# Fitting an antibody Fv to an acyl-CoA thioesterase

A phenylalanine set in a helix, beside loops rich in methionine and aromatic residues, marked this site on an acyl-CoA thioesterase from Alphaproteobacteria. The binder was an antibody Fv. All structures and binding changes described here were computed, and none was checked by measurement.

Target sequence: MKKTAHDPASLVRPEYYRIWARDHVRFADMDMFGHCNNKAFATFFEEGRIAFAEACGMALDPGEMGRAMIRNSISYRAEMFLGDEVRIGVALLEMGRGFITLGSALFCGDVCTATEEAVLAFFDRSTKRMCPLPASLRAKLESML

Starting design: VH: DVQLQESGPGLVKPSQSLSLTCSVTGYSITSGYFWNWIRQFPGNKLEWMGYISYSGYTKYNPSLKNRVSITRDTSKNQFFLKLNSVTAEDTARYYCTRASSMSAYWGQGTLVTVSA VL: DIVMTQSQKFMSTSVGDRVSITCKASQNIKNYLAWYQQKPGQSPKLLIYSASKRYTGVPDRFTGSGSGTDFTLTINNMKSEDLADYFCQQLDKLPLTFGAGTKLELK

Backbone model:
């Protein structure tokens, strides 16, 4: 199911993305010195994954099919400050039999402040074993490549 | 211990500019945090005016965007409020604060009266 | 702007009472809310942050509760030193905004 290698340099470009979420930087996102906490970056990327799930029709309550992030990598590129508006771009990078790879980036104005690559696996909740993507979901995801 | 102290003229004439200084001891204003100005009107209403960050980045309350500026002198460990074109409605007690994930450090506040 | 409403400007109370002060946000602010105490001639002092967490040195008779849009500061076994103004503040989105305050008074 892997058809192309992605170019990590594409992740920093806002025109790469069609699915977007928005959030903003709060006091709670700051560490004790007033720097944006690395945990806050992960939270922003989760908002992006929620927007992706809605765009491709993945139910927030997955029923018998579960999904979990099994791996991610975040590259930190610039600081974010209290009150900044954050745009979160999400794109499908790769689709396997029972997993997908999402590429994401955070933007404050025109500046890319971080990127993420995340792998989500799909599994049968009763057996806890990885399972293939449903045909309808696979078709939708193929249109996004 | 970290301490903040406001200073400046207590009386300002209408149409002039209000200028205040926050002097900080016990912590460098370039090492972290957000350095805020907050004012309290007669009748107790509190208004956040803006901040200058440890890196010098600023954000202002949109209600004041054309009149307020916040600057700093890092060599003196001070940050400043300037409010232009004041009216009697700007009469308030002005506080400086240090903020991060919680806002626990406040100066004592300084009363500024705008009167002819 | 997020409007913070404290519907009671004054509350009459007695020493030993349980007092509840309310604060309502005009939109969901999750738990990004603080409570302050202010006595005459003093700056505000932080009591509660993150809606329910007591700041260092705050007596355990002060408790914060609520999330989303509706928040409460409760003083159990009210003491004379608790007579003050109480303010809520949202810390979700700039501009930071405060409630108008609730003054506790003796009956």
């Amino acid at each position: 199911m892997k058809k192309t290698a992605h170019d990590p340099a594409s992740l920093v470009r806002p025109e790469y993305y069609r699915i977007w979420a928005r959030d903003h930087v709060r006091f709670a996102d700051m560490d004790m010195f007033g720097h944006c906490n690395n945990k806050a970056f992960a939270t922003f990327f989760e908002e992006g994954r929620i927007a992706f799930a809605e765009a491709c029709g993945m139910a927030l309550d997955p029923g018998e099919m579960g999904r979990a992030m099994i791996r991610n990598s975040i590259s930190y590129r610039a600081e974010m400050f209290l009150g900044d508006e954050v745009r979160i771009g999400v794109a499908l990078l790769e689709m396997g039999r029972g997993f997908i790879t999402l590429g994401s980036a955070l933007f404050c104005g025109d500046v890319c402040t971080a990127t993420e690559e995340a792998v989500l696996a799909f599994f049968d909740r009763s057996t806890k074993r990885m399972c293939p993507l449903p045909a309808s979901l696979r078709a939708k995801l193929e249109s996004m490549l | 211990d970290v301490q903040l102290q406001e200073s400046g003229p207590g009386l300002v004439k209408p149409s002039q500019s209000l200028s205040l200084t926050c002097s900080v001891t016990g912590y460098s204003i370039t090492s972290g945090y957000f350095w805020n100005w907050i004012r309290q009107f007669p009748g107790n209403k509190l208004e956040w005016m803006g901040y200058i960050s440890y890196s010098g980045y600023t954000k202002y309350n949109p209600s004041l965007k054309n009149r307020v500026s916040i600057t700093r002198d890092t060599s003196k460990n001070q940050f400043f409020l300037k409010l232009n074109s004041v009216t009697a409605e700007d009469t308030a007690r002005y506080y400086c604060t240090r903020a991060s994930s919680m806002s626990a450090y406040w100066g004592q506040g300084t009363l500024v009266t705008v009167s002819a | 702007d997020i409007v913070m409403t404290q519907s009671q400007k004054f509350m009459s109370t007695s020493v030993g009472d349980r007092v509840s002060i309310t604060c309502k946000a005009s939109q969901n602010i999750k738990n990004y809310l603080a409570w302050y105490q202010q006595k005459p001639g003093q700056s505000p002092k932080l009591l509660i942050y993150s809606a329910s967490k007591r700041y260092t040195g705050v007596p355990d008779r002060f408790t914060g509760s609520g999330s989303g849009t509706d928040f409460t500061l409760t003083i159990n076994n009210m003491k004379s030193e608790d007579l003050a103004d109480y303010f809520c503040q949202q810390l979700d989105k700039l501009p930071l905004t405060f409630g108008a305050g609730t003054k506790l008074e003796l009956k």

Binder residues carry H: or L: for the heavy or light chain and are numbered sequentially along each, without an antibody numbering scheme. Unprefixed residues belong to the target. At each step, a script mutated the working design, the best one so far.

## Step 1. H:S101->G

H:S101, in CDR-H3, had no assignable contacts, because the starting design could not be placed reliably on the target. In a word, the prediction for glycine was worse. The placement remained uncertain, leaving the loss unexplained, and serine stayed.

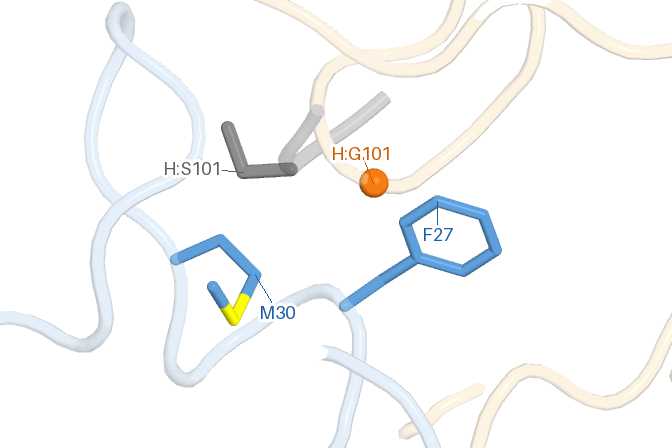
H:S101->G near target F27 and M30, with the old side chain gray, the new one orange and target residues blue. Dashes in these pictures mark polar contacts in a single prediction; the text goes by what most predictions agree on, which may be fewer bonds.

## Step 2. H:S100->F

The neighboring H:S100, whose partners were equally unclear, became phenylalanine. Were the binder to adopt this mutation, the expected result would be weaker binding. Again no dependable binding geometry emerged to suggest a cause, and the mutation was dropped.

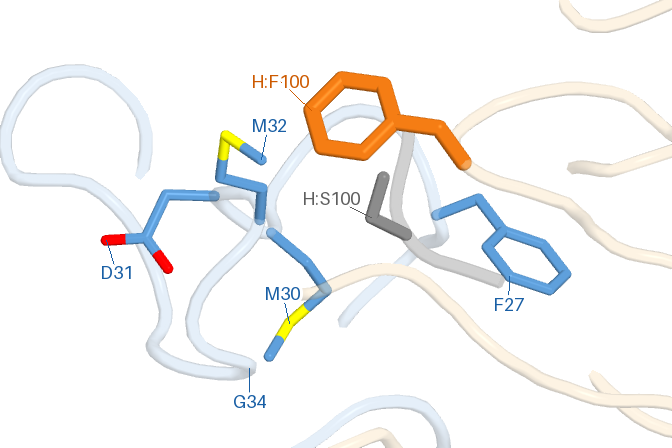
H:S100->F with target F27, M30, D31, M32 and G34.

## Step 3. H:Y33->H

In CDR-H1, histidine replaced H:Y33, which also lacked defined contacts. In models of the complex, this variant bound more favorably, and it became the working design.

The Fv now had a credible position. H:H33 lay against F33 and G34 and hydrogen-bonded to the backbone of M32, while its own backbone bonded to that of F33. The smaller ring may have let the two loops approach closely enough for their main chains to pair.

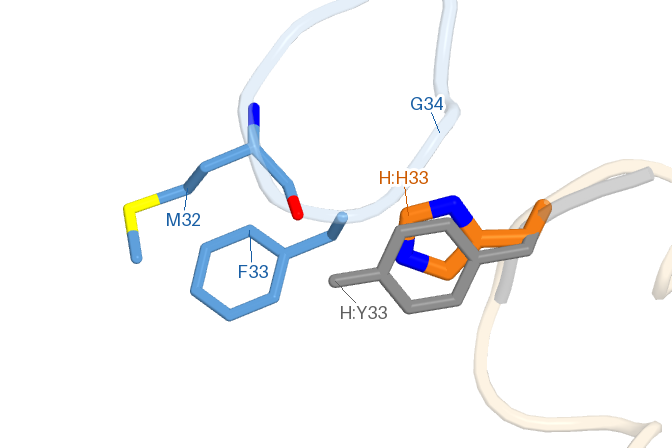
H:Y33->H beside target M32, F33 and G34.

## Step 4. H:S53->N, H:M102->S and L:L91->R

H:S53 in CDR-H2 rested on F81, H:M102 in CDR-H3 had no lasting partner, and L:L91 in CDR-L3 lay against F27. The computed verdict on replacing them together was better, and all three mutations were kept.

H:N53 only grazed F81, H:S102 found no regular contact, and L:R91 still met F27, presumably through its hydrocarbon stem. Elsewhere, H:F34 and H:S55 lost their packing with F81, as did H:K59 with G83. These contacts did not explain the gain, and no single mutation could be credited.

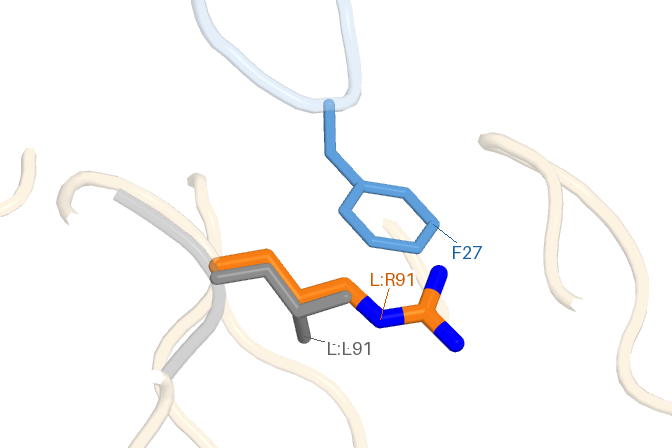
L:L91->R beside target F27.

## Step 5. H:F34->Y

H:F34 in CDR-H1 sat against M30, G34 and L82. Giving its ring a hydroxyl was predicted to improve binding, and tyrosine entered the working design.

H:Y34 nestled among M30, F81 and L82 and hydrogen-bonded to the L82 backbone, while H:K59 gained a bond to the G83 backbone. Tyrosine probably suited this spot because nonpolar side chains lay beside an accessible main chain, and it could engage both.

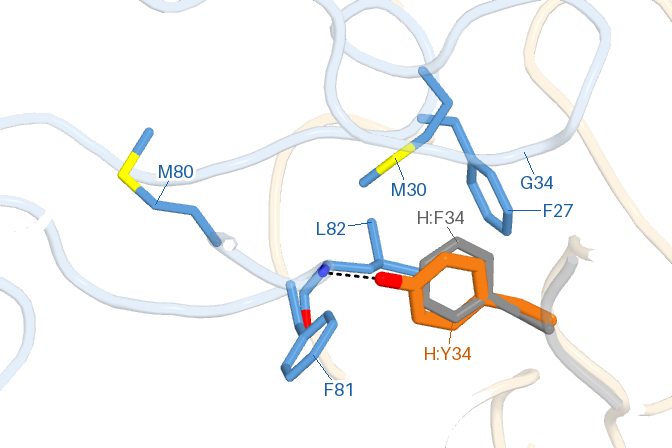
H:F34->Y among target F27, M30, G34, M80, F81 and L82.

## Step 6. H:S31->G

The backbone of H:S31, in CDR-H1, hydrogen-bonded to H35. In the modelled complex, the glycine variant bound about as well as the working design, which was retained. H:G31 merely brushed F33 and H35, suggesting that the lost bond mattered little or was compensated.

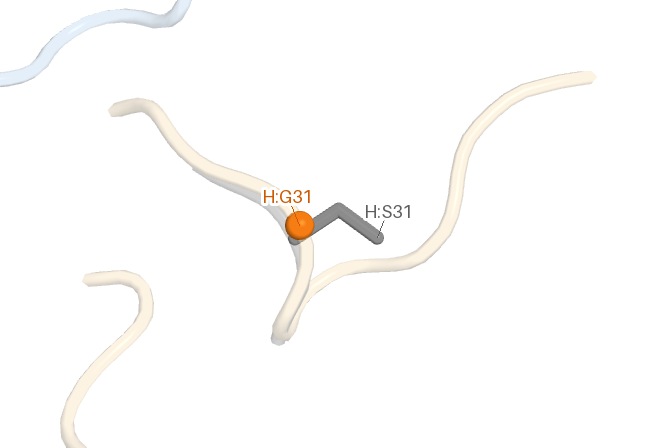
H:S31->G, with no target residue near enough to be drawn.

## Step 7. H:Y27->F

H:Y27, also in CDR-H1, made glancing contact with F33. The prediction for removing its hydroxyl came down to one word: neutral. H:F27 had no persistent contact with the target, so the position was probably peripheral. Tyrosine stayed.

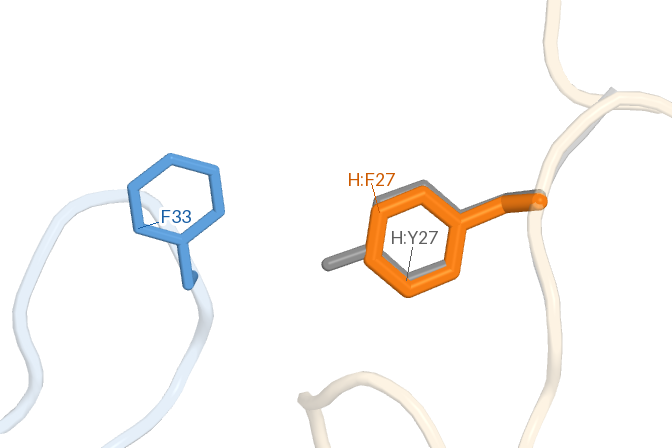
H:Y27->F near target F33.

## Step 8. L:R91->Q

L:R91 leaned on target F27. Were glutamine to take its place, binding would be expected to change little, so arginine remained. L:Q91 still covered F27, which gained packing from H:S101 and lost it from H:A99. The positive charge appeared dispensable.

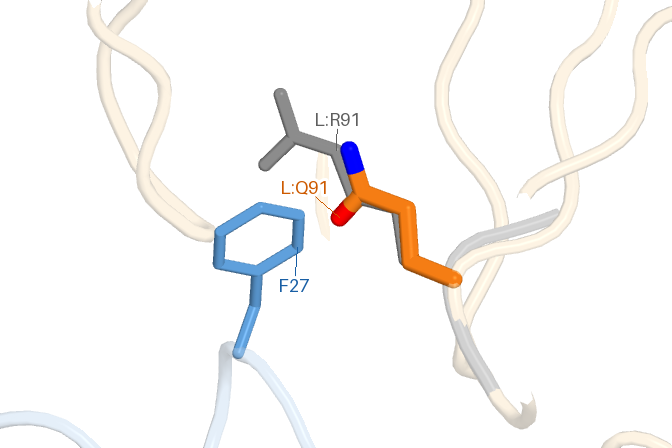
L:R91->Q beside target F27.

## Step 9. L:R91->E

The same arginine, lying against F27, was next exchanged for glutamate. This variant was computed to bind about as favorably as the working design and was not adopted. L:E91 preserved the contact, and H:S101 joined it on F27. Since positive, neutral and negative residues fared alike, their shared methylene stem probably mattered more than their tips.

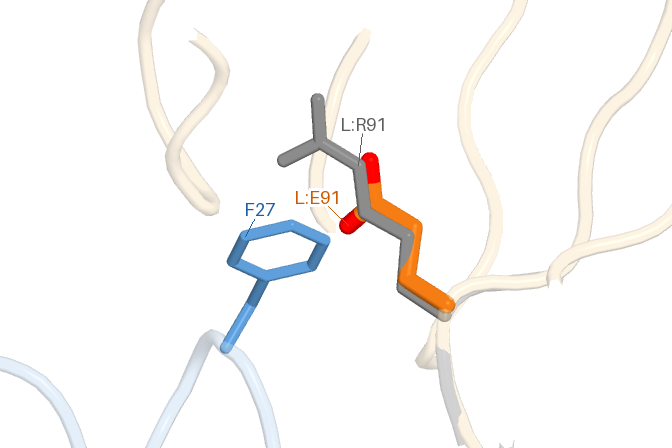
L:R91->E beside target F27.

## Step 10. H:Y27->K, H:Y51->N and H:Y54->L

H:Y27 only skimmed F33. In CDR-H2, H:Y51 lay on L82 and hydrogen-bonded to its backbone, while H:Y54 fitted against H35, E79 and F81 and hydrogen-bonded to E79. Put briefly, the prediction was far worse, and the set was rejected.

The Fv could no longer be positioned with confidence. Removing the rings and hydroxyls of the CDR-H2 tyrosines was a plausible cause, although the lysine may have contributed.

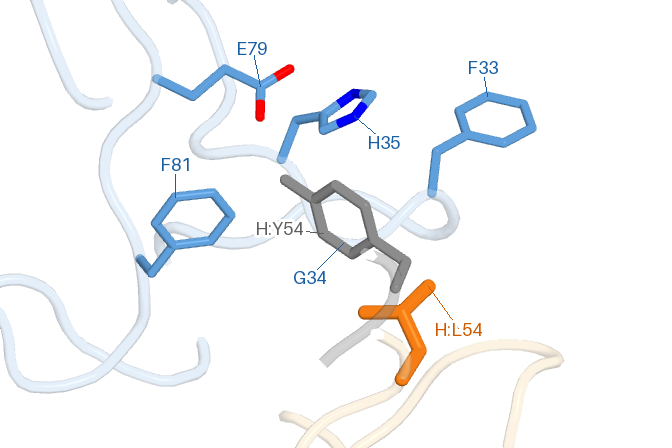
H:Y54->L with target F33, G34, H35, E79 and F81.

## Step 11. H:Y51->T, H:Y54->L and H:K59->R

H:Y51 held L82, and H:Y54 spanned H35, E79 and F81. Their CDR-H2 neighbor H:K59 rested on G83, bonded to its backbone and formed a salt bridge with D84. Were the binder to take on all three mutations, a large loss of binding would be expected. None was kept.

H:T51 scarcely reached L82, and H:L54 lay on F33 and G34 instead of the tyrosine's partners. H:R59 kept the salt bridge but bonded to the L82 backbone. H:H33 gave up F33 for a main-chain pairing with M32, and H:S31 lost its bond to H35. New packing of H:Y34 on F27 and a salt bridge from L:K30 to E47 evidently did not compensate. Together with step 10, this suggested that the tyrosines held the interface in register, though neither was mutated alone.

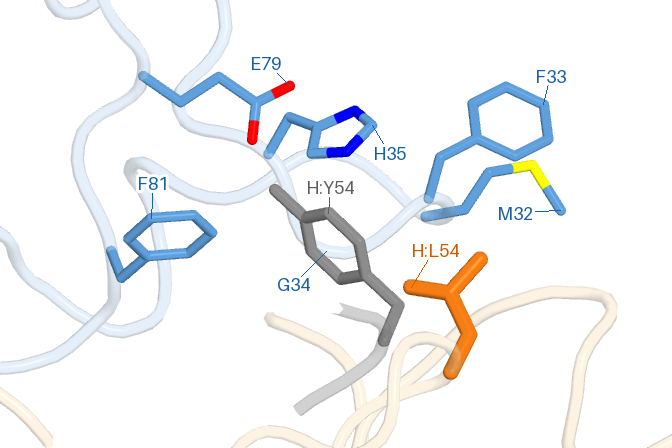
H:Y54->L with target M32, F33, G34, H35, E79 and F81.

## Step 12. H:Y34->T, H:S55->A and H:S101->A

H:Y34 touched M30, F81 and L82 and bonded to the L82 backbone. H:S55 grazed E79 and F81, and H:S101 grazed F27, A28 and M30. In the modelled complex, the triple variant roughly matched the working design, which stood unchanged.

H:T34 retained only packing with L82, and H:K59 lost its bond to G83. However, H:A55 settled onto F81, H:H33 gained a main-chain bond with G34, and H:Y54 bonded to H35. H:A101 stayed marginal. These gains may have offset the losses, so the step did not show that H:Y34 was dispensable by itself.

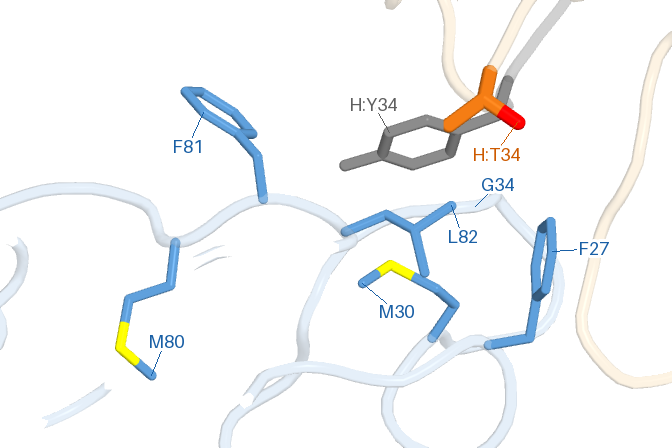
H:Y34->T among target F27, M30, G34, M80, F81 and L82.

## Step 13. H:S101->Y

H:S101, at the fringe of F27, A28 and M30, became tyrosine. In a word, the computed effect was neutral, and serine stayed. H:Y101 did press against F27 and A28, but the cost of ordering a large side chain perhaps cancelled the benefit.

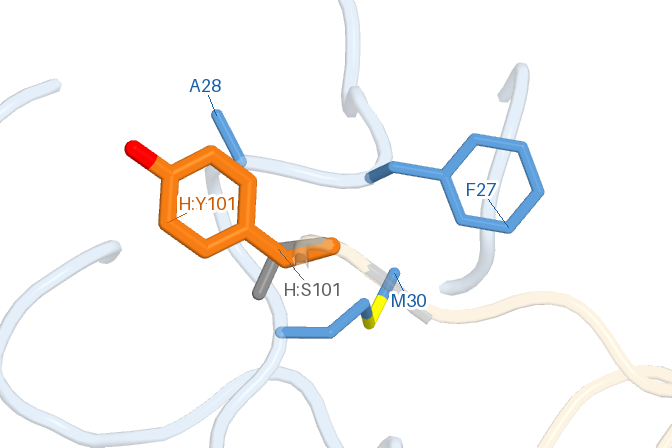
H:S101->Y near target F27, A28 and M30.

## Step 14. L:K93->N

L:K93 in CDR-L3 lay against H24, on a target strand. Substituting asparagine was predicted to leave binding much the same, and lysine was retained. L:N93 kept the packing, while L:D92 lost a hydrogen bond to H24. Neither that bond nor the lysine's charge seemed essential.

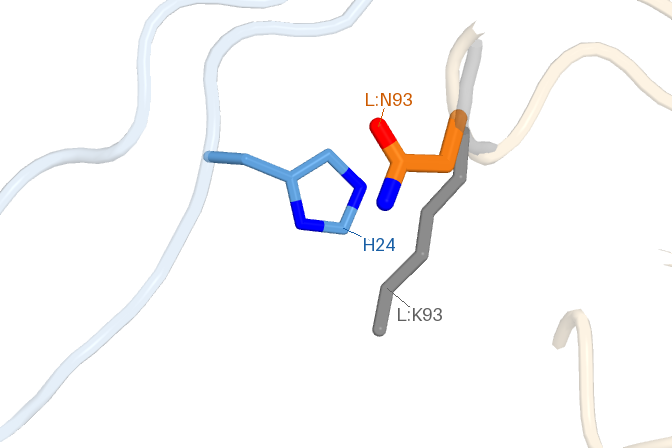
L:K93->N beside target H24.

## What the target wanted

The best design overall was that of step 5, carrying H:Y33->H, H:F34->Y, H:S53->N, H:M102->S and L:L91->R. It was predicted to bind far better than the start, with moderate confidence in its interface.

Final design: VH: DVQLQESGPGLVKPSQSLSLTCSVTGYSITSGHYWNWIRQFPGNKLEWMGYINYSGYTKYNPSLKNRVSITRDTSKNQFFLKLNSVTAEDTARYYCTRASSSSAYWGQGTLVTVSA VL: DIVMTQSQKFMSTSVGDRVSITCKASQNIKNYLAWYQQKPGQSPKLLIYSASKRYTGVPDRFTGSGSGTDFTLTINNMKSEDLADYFCQQRDKLPLTFGAGTKLELK

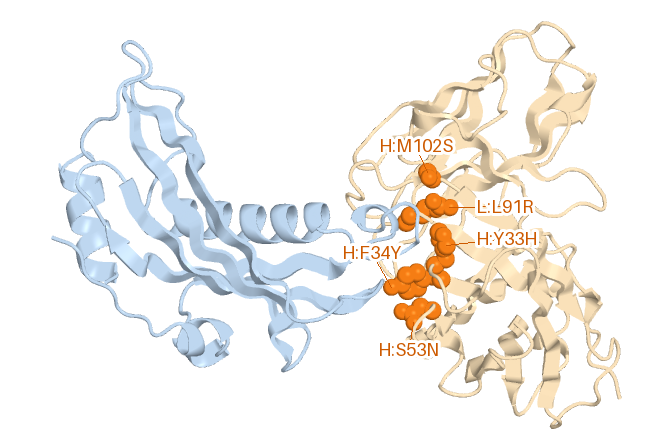
The final complex, with the target pale blue, the binder pale orange and side chains that differ from the start as orange spheres.

The predictions favored rings that combined packing with hydrogen bonds to the target's loops. The clearest cases were histidine at H:33, against M32 to G34, and tyrosine at H:34, against M30, F81 and L82. H:Y51 and H:Y54 followed the same pattern. H:Y57, which was never varied, covered F81 and joined H:K59 in engaging D84.

Around target F27, the models placed H:A99, L:L96 and a side chain at L:91 whose charge made little difference. L:Y32 and L:D92 met R26, though their importance went untested. Extra bulk at H:101 brought no predicted gain, and glycine there or phenylalanine at H:100 was disfavored in the starting design. Above all, the predictions favored keeping H:Y51 and H:Y54, and avoiding combinations that traded both for smaller, nonaromatic residues.